Q: The target is a ribbon-helix-helix protein CopG domain-containing protein from Chloroflexota.

Target sequence: MSLTIDVAPELMNPLQQLATERGESVSTIVEQLIADYLREQRHRLLLDEMERFRSRHAELRTQYEGEFIAMRAGHVLDHDYDGSRLYTRMRERFGDVPVLIVEVTDQPEQQFTRLSRQAVQ

Starting minibinder: SEEKLKLLKKEIKKLFDAINEKGITITHSQAVELLSKKTKVEPLEIQFGIFDYLGENGYPPFQANYKR

A: All structures and binding changes here come from a model's assessment of each variant's interface, so they are computed rather than measured.

Q: The first round is p.Ala31Met, in the binder's second helix, where alanine packs against target Phe112. In which direction is it predicted to push binding?

A: Upward, making this variant the incumbent. Met31 meets the same ring, and its longer, flexible side chain probably fills the space better. Binder Lys40 also gains a salt bridge with target Asp36.

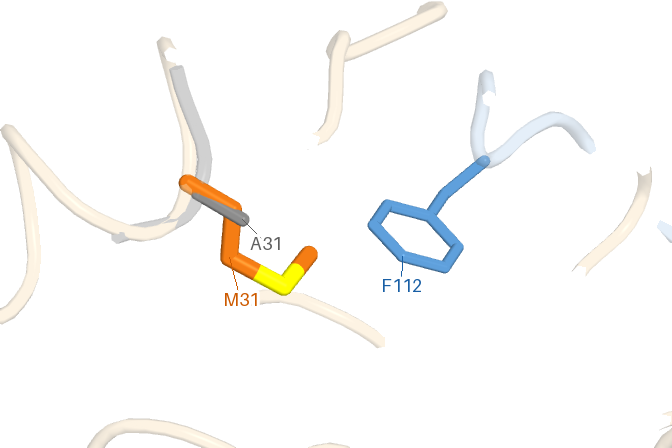
The p.Ala31Met change beside target Phe112, with the old side chain gray, the new one orange and target residues blue. Only one of the repeated predictions is pictured each time, with dashes for its possible hydrogen bonds; a bond that most other predictions lack is treated as absent in the text.

Q: Binder loop residue Tyr66 has no steady target contact. Determine whether predicted binding rises after p.Tyr66Phe.

A: No, it stays flat, and the incumbent stands. Phe66 reaches target Thr105, Gln107 and Gln110, but these polar neighbors may offer a hydrophobic ring little.

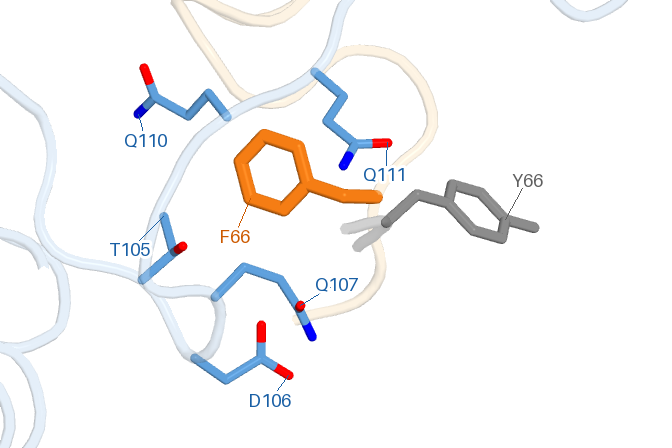
Close-up of p.Tyr66Phe with target Thr105, Gln107 and Gln110, the old binder overlaid on the new pose.

Q: In the binder's third helix, Glu45 pairs with target Arg91, and Phe51 lies against target Phe68, Gly83, Ser84 and Tyr87. Loop residue Lys67 has no steady partner. Is a variant with p.Glu45Thr, p.Phe51Glu and p.Lys67Arg expected to keep, gain or lose binding?

A: It is likely to lose a great deal, and the model cannot place it reliably. Removing a salt bridge and putting charge against aromatic rings are both plausible causes, but they cannot be separated here.

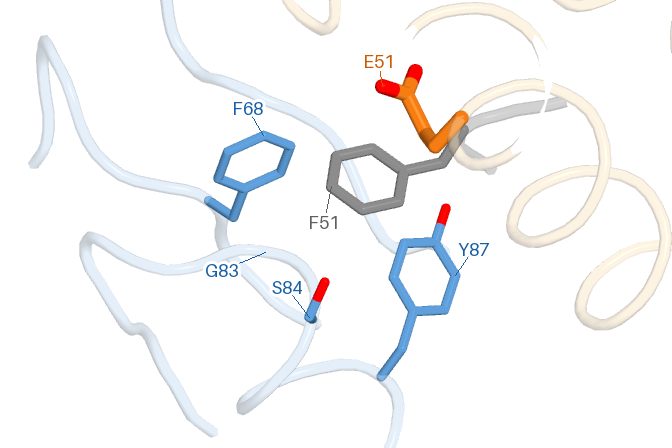
Close-up of p.Phe51Glu with target Phe68, Gly83, Ser84 and Tyr87, the variant overlaid on the earlier pose.

Q: His28, in the binder's second helix, touches target Met50 and Phe112 and shares a backbone hydrogen bond with target Gln110. Does p.His28Phe improve predicted binding?

A: No, it makes it far worse. Phe28 keeps those contacts, but the binder loses its hydrogen bonds to target His43 and its salt bridge to target Asp36. The larger ring may unsettle the fit farther along.

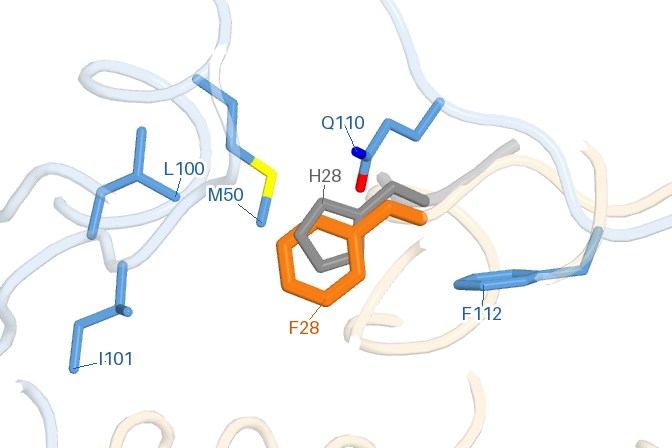
Close-up of p.His28Phe with target Met50, Gln110 and Phe112.

Q: Leu54, in the binder's third helix, also rests on target Phe112. Suppose p.Leu54Phe were present. Would the model expect a poorer binder?

A: No, a better one, so Phe54 joins Met31 in the incumbent. It still meets Phe112, while binder Val32 gains target Leu47, Pro43 gains target Pro98, and Tyr59 hydrogen-bonds to the target's Thr113 backbone. The benefit may come from this resettling rather than from the ring itself.

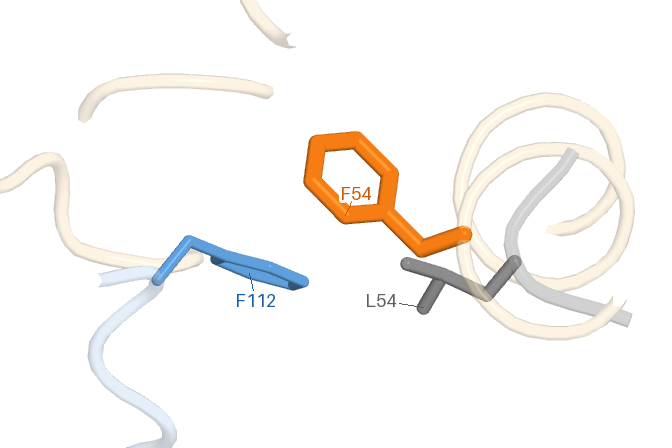
Close-up of p.Leu54Phe with target Phe112.

Q: Return to binder His28, against target Met50, Gln110 and Phe112. Which way does p.His28Tyr move predicted binding?

A: Downward. Tyr28 adds a hydrogen bond to the target's Ile101 backbone, but binder Val32 loses target Leu47 and Phe51 loses target Phe68. With both larger rings faring worse, the site seems to suit compact histidine.

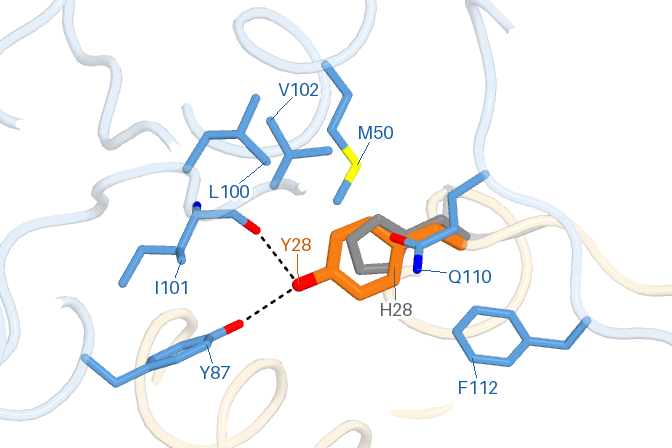
Close-up of p.His28Tyr with target Met50, Ile101, Gln110 and Phe112.

Q: Binder Phe62 sits in a loop without a consistent target partner. Does computed binding rise after p.Phe62Tyr?

A: No, it falls sharply. Tyr62 touches target Thr113, while binder Pro43 and Leu44 part from target Pro98 and Met90, respectively. The added hydroxyl may reposition the loop, though the contacts hardly explain so large a loss.

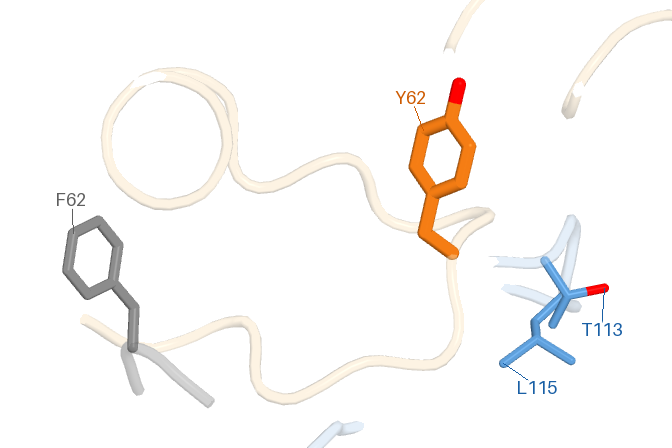
Close-up of p.Phe62Tyr with target Thr113 and Leu115, the old binder overlaid on the new pose.

Q: Binder loop residue Gly23 grazes target Arg114. In the second helix, Met31 meets target Phe112, and Val32 meets target Leu47 and Met50. What is expected of binding with p.Gly23Trp, p.Met31Tyr and p.Val32Phe together?

A: A large loss. Trp23 leans on Arg114, Tyr31 keeps Phe112, and Phe32 spreads onto target His43 and Leu46. However, binder Asn20 and Glu21 lose hydrogen bonds to target Leu115 and Arg114. The combined bulk may crowd the interface.

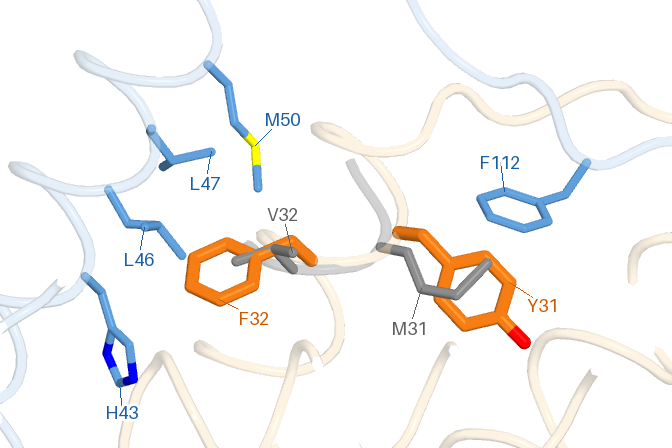
Close-up of p.Val32Phe and p.Met31Tyr with target His43, Leu46, Leu47, Met50 and Phe112.

Q: Binder Val32 packs against target Leu47 and Met50, and third-helix Ile50 against target Phe112. Loop residue Glu42 pairs with target Arg42 and touches target Arg39 and Asp96. Do p.Val32Ala, p.Glu42Ile and p.Ile50Leu improve predicted binding?

A: No, they make it much worse, leaving no trustworthy pose. A lost charge pair and poorer hydrophobic fit could both contribute.

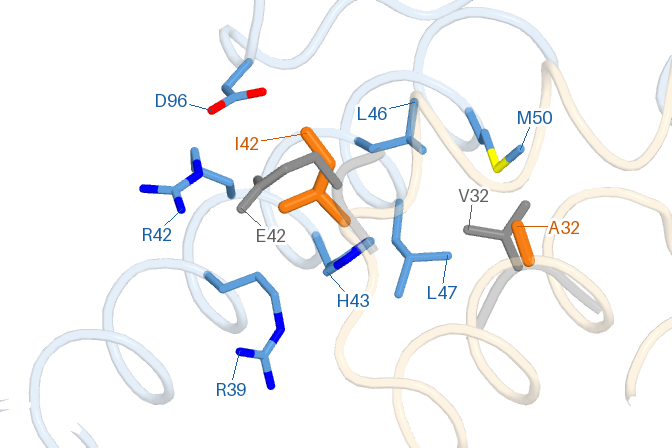
Close-up of p.Glu42Ile and p.Val32Ala with target Arg39, Arg42, Leu47 and Met50, the variant overlaid on the earlier pose.

Q: In the binder's first helix, the Glu21 backbone hydrogen-bonds to target Arg114. Binder Phe48 and Phe51 both touch target Tyr87, with Phe51 also on target Phe68 and Gly83. With p.Glu21Met, p.Phe48Val and p.Phe51Thr, would predicted binding be poorer?

A: Yes, far poorer, and the binder's placement becomes uncertain. Shrinking both rings probably strips away packing around Tyr87, although no single change is isolated.

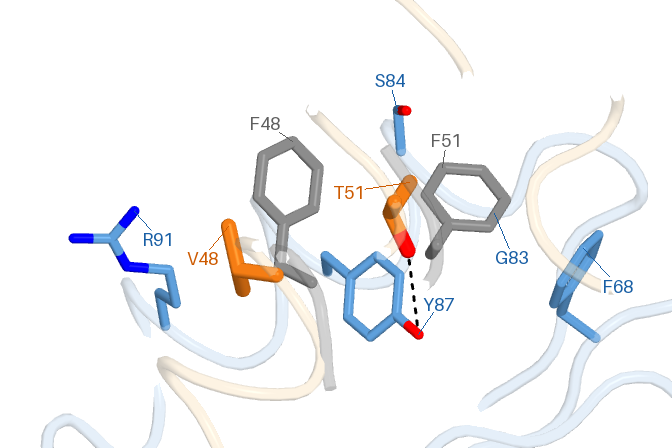
Close-up of p.Phe51Thr and p.Phe48Val with target Phe68, Gly83 and Tyr87.

Q: Binder loop residue Asn65 makes no lasting target contact. In which direction does p.Asn65Trp push computed binding?

A: Steeply downward. Trp65 finds no steady partner either, and binder packing on target Leu47, Met90 and Pro98 is lost. The local contacts leave this unexplained.

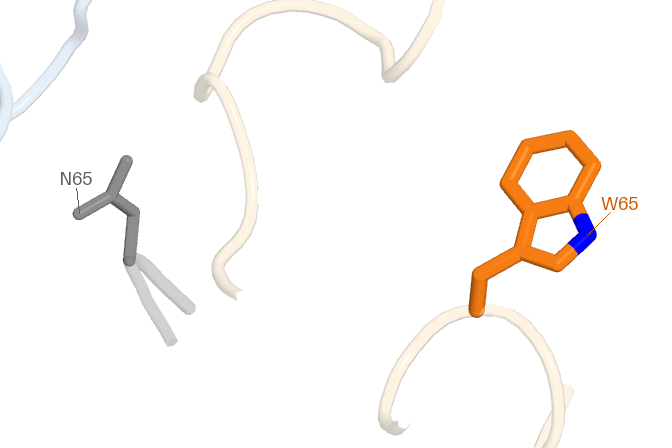
Close-up of p.Asn65Trp, the old binder overlaid on the new pose, with no target residue near enough to draw.

Q: Binder Glu33, in the second helix, touches target Leu47. In the third, Leu44 nestles among target Tyr87, Met90, Arg91 and Ile101, and Phe54 meets target Phe112. Determine whether predicted binding rises after p.Glu33Val, p.Leu44Phe and p.Phe54Tyr.

A: No, it falls a long way, and the pose shifts. Val33 adds target His43 and Tyr54 keeps Phe112, while Phe44 trades Met90 and Arg91 for target Val99. That ring may fit leucine's pocket badly, but the other changes could share the blame.

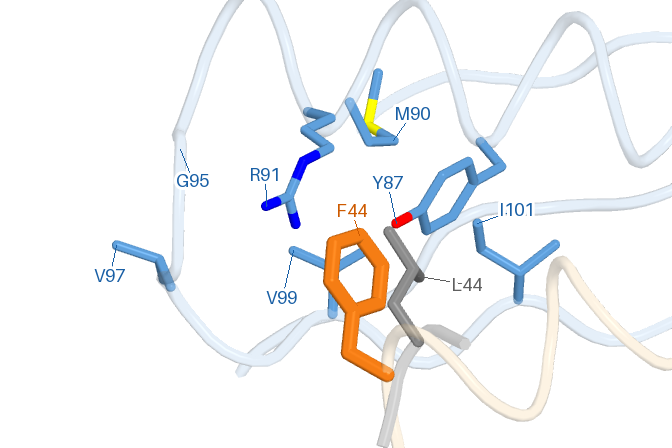
Close-up of p.Leu44Phe with target Tyr87, Met90, Arg91, Val99 and Ile101.

Q: Binder Ser36, in the second helix, touches target His43. Phe51 lies on target Phe68, Gly83 and Tyr87, and Phe54 on target Phe112. Should p.Ser36Ala, p.Phe51Tyr and p.Phe54Ala be expected to keep, gain or lose binding?

A: They are likely to keep it, so the incumbent stays. Ala36 retains His43, Tyr51 hydrogen-bonds to the target's Ile101 backbone, and Ala54 only brushes Phe112, which binder Phe16 now reaches. Gains may offset losses, and a ring at binder position 54 appears dispensable in this combination.

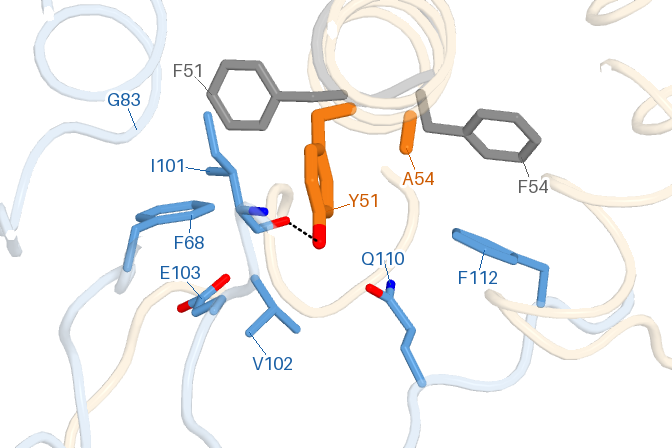
Close-up of p.Phe51Tyr and p.Phe54Ala with target Phe68, Gly83, Ile101 and Phe112.

Q: Binder Thr27, just before the second helix, rests against target Glu109. Is p.Thr27Arg predicted to improve binding?

A: No, to worsen it. Arg27 forms a salt bridge with Glu109 but also approaches target Arg54, and repulsion between the positive charges may outweigh the new pairing.

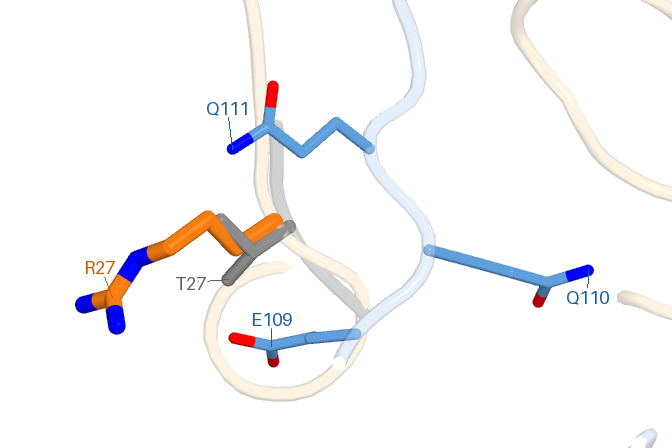
Close-up of p.Thr27Arg with target Glu109, Gln110 and Gln111.

Q: Consider binder Asn65 again, still without a steady partner. Would p.Asn65Ser make a poorer binder in the model?

A: No, one about as good, and it is not adopted. Ser65 just skims target Asp82. This loop position seems to tolerate small polar residues better than bulky tryptophan.

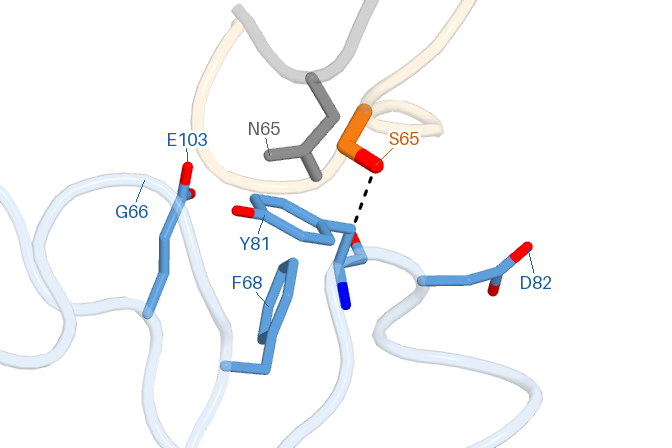
Close-up of p.Asn65Ser with target Tyr81, Asp82 and Glu103.

Q: Binder loop residue Lys40 pairs with target Asp36 and lies along target Arg39. Where does p.Lys40Arg push predicted binding?

A: Downward. Arg40 keeps both contacts, so the cause is unclear. Farther off, binder Gln47 and Phe51 lose target Tyr87, but they also do so in the neutral Ser65 variant.

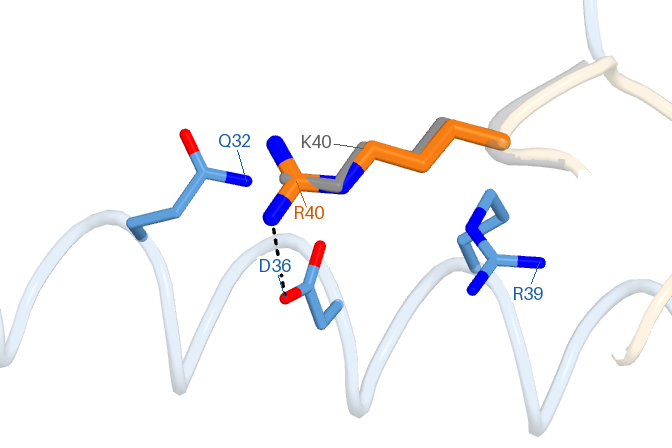
Close-up of p.Lys40Arg with target Gln32, Asp36 and Arg39.

Q: Binder Leu34, in the second helix, has no steady target contact. Ser36 touches target His43, and Glu45 pairs with target Arg91. Does computed binding rise after p.Leu34Glu, p.Ser36Ala and p.Glu45Asp?

A: Yes, it rises, and all three enter the incumbent. Glu34 stays clear of the target, Ala36 keeps His43, and Asp45 keeps the salt bridge. Alanine favors helices and aspartate offers a shorter, less mobile acid, but the contacts neither explain the gain nor single out a change.

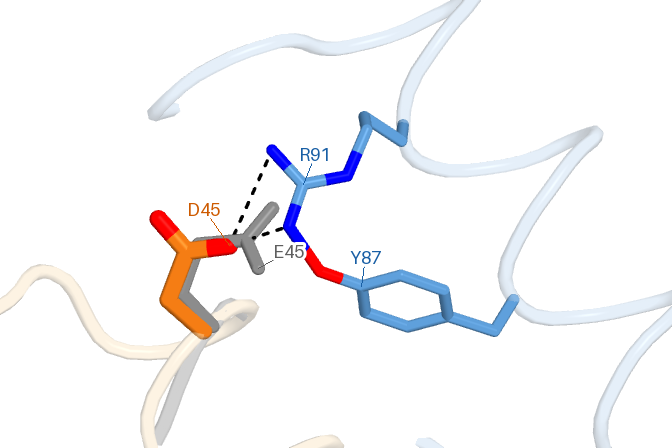
Close-up of p.Glu45Asp with target Tyr87 and Arg91.

Q: In the binder's first helix, Phe16 grazes target Leu115, and Ile19 packs against target Phe112 and Thr113. Binder Glu33 touches target Leu47. What is the expectation for binding with p.Phe16Val, p.Ile19Phe and p.Glu33His?

A: A heavy loss, with a shifted pose. His33 keeps Leu47, but neither Val16 nor Phe19 holds the target, and binder Tyr59 loses Phe112 and Thr113. Repacking the first helix may loosen the grip on that target loop.

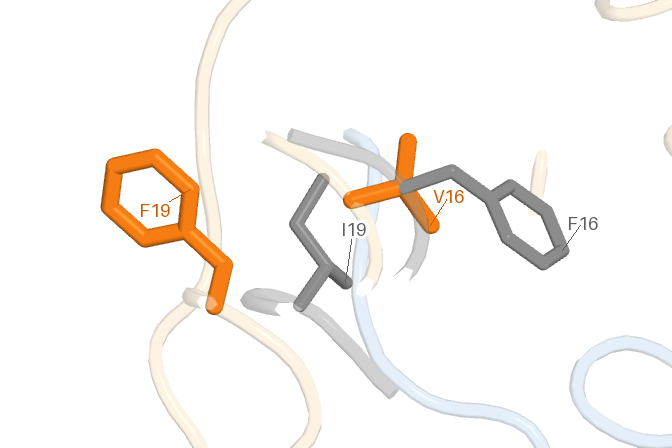
Close-up of p.Ile19Phe and p.Phe16Val, the old binder overlaid on the new pose, with no target residue near enough to draw.

Q: Binder loop residue Tyr59 touches target Phe112 and Leu115 and hydrogen-bonds to the target's Thr113 backbone. Does p.Tyr59Ile improve predicted binding?

A: No, it makes it worse. Ile59 has no steady contact, the pose moves, and binder Asn20 and Glu21 lose their hydrogen bonds to target Leu115 and Arg114. Isoleucine probably lacks the reach and hydroxyl needed here.

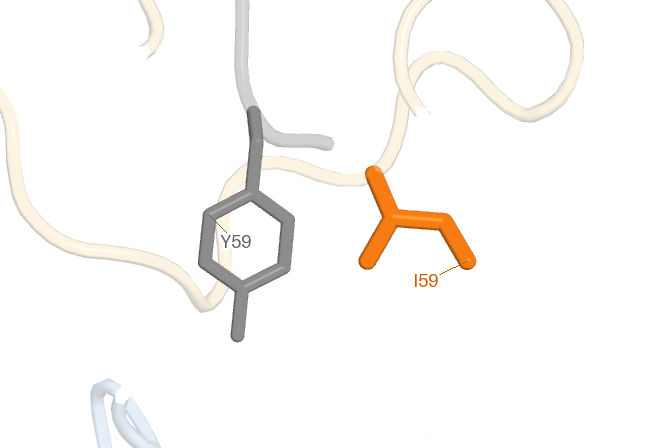
Close-up of p.Tyr59Ile, the old binder overlaid on the new pose, with no target residue near enough to draw.

Q: Which design is best overall?

A: The incumbent carrying p.Ala31Met, p.Leu34Glu, p.Ser36Ala, p.Glu45Asp and p.Leu54Phe. It is predicted to bind far better than the start, with a confidently modelled interface.

Final sequence: SEEKLKLLKKEIKKLFDAINEKGITITHSQMVEELAKKTKVEPLDIQFGIFDYFGENGYPPFQANYKR

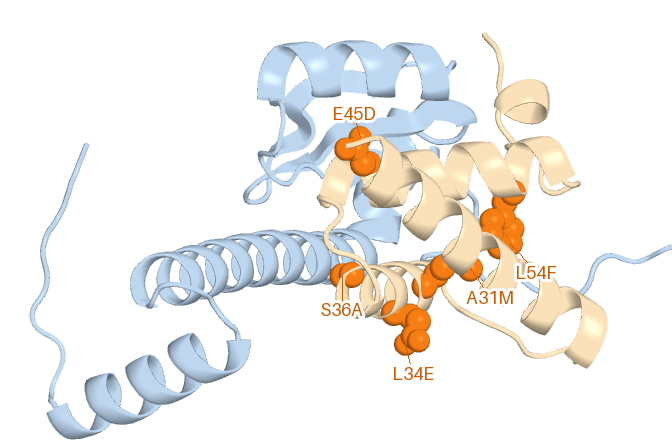
The final complex, with the target pale blue, the binder pale orange and side chains differing from the start as orange spheres.

Q: What does this target want from a binder?

A: The predictions favor hydrophobic packing around target Phe112, supplied by binder Ile19, Met31, Ile50, Phe54 and Tyr59. Binder Asn20, Glu21, Ile26, His28 and Tyr59 secure the same target loop with hydrogen bonds, while His28 and Val32 cover target Met50.

On the binder's third helix, they favor Leu44 against target Tyr87, Met90 and Ile101, aromatic rings at positions 48 and 51, and Gln47 bonding to the backbone of target Val99 and Ile101. Binder Lys40, Glu42 and Asp45 complement target Asp36, Arg42 and Arg91, respectively. Much of the support for individual side chains here comes from contacts and grouped changes, so it is tentative.

The predictions disfavor larger rings at binder position 28, arginine at 27 or 40, isoleucine at 59, tyrosine at 62, tryptophan at 65, and several bulky additions at once. A new contact often fails to help when the established ones around it give way.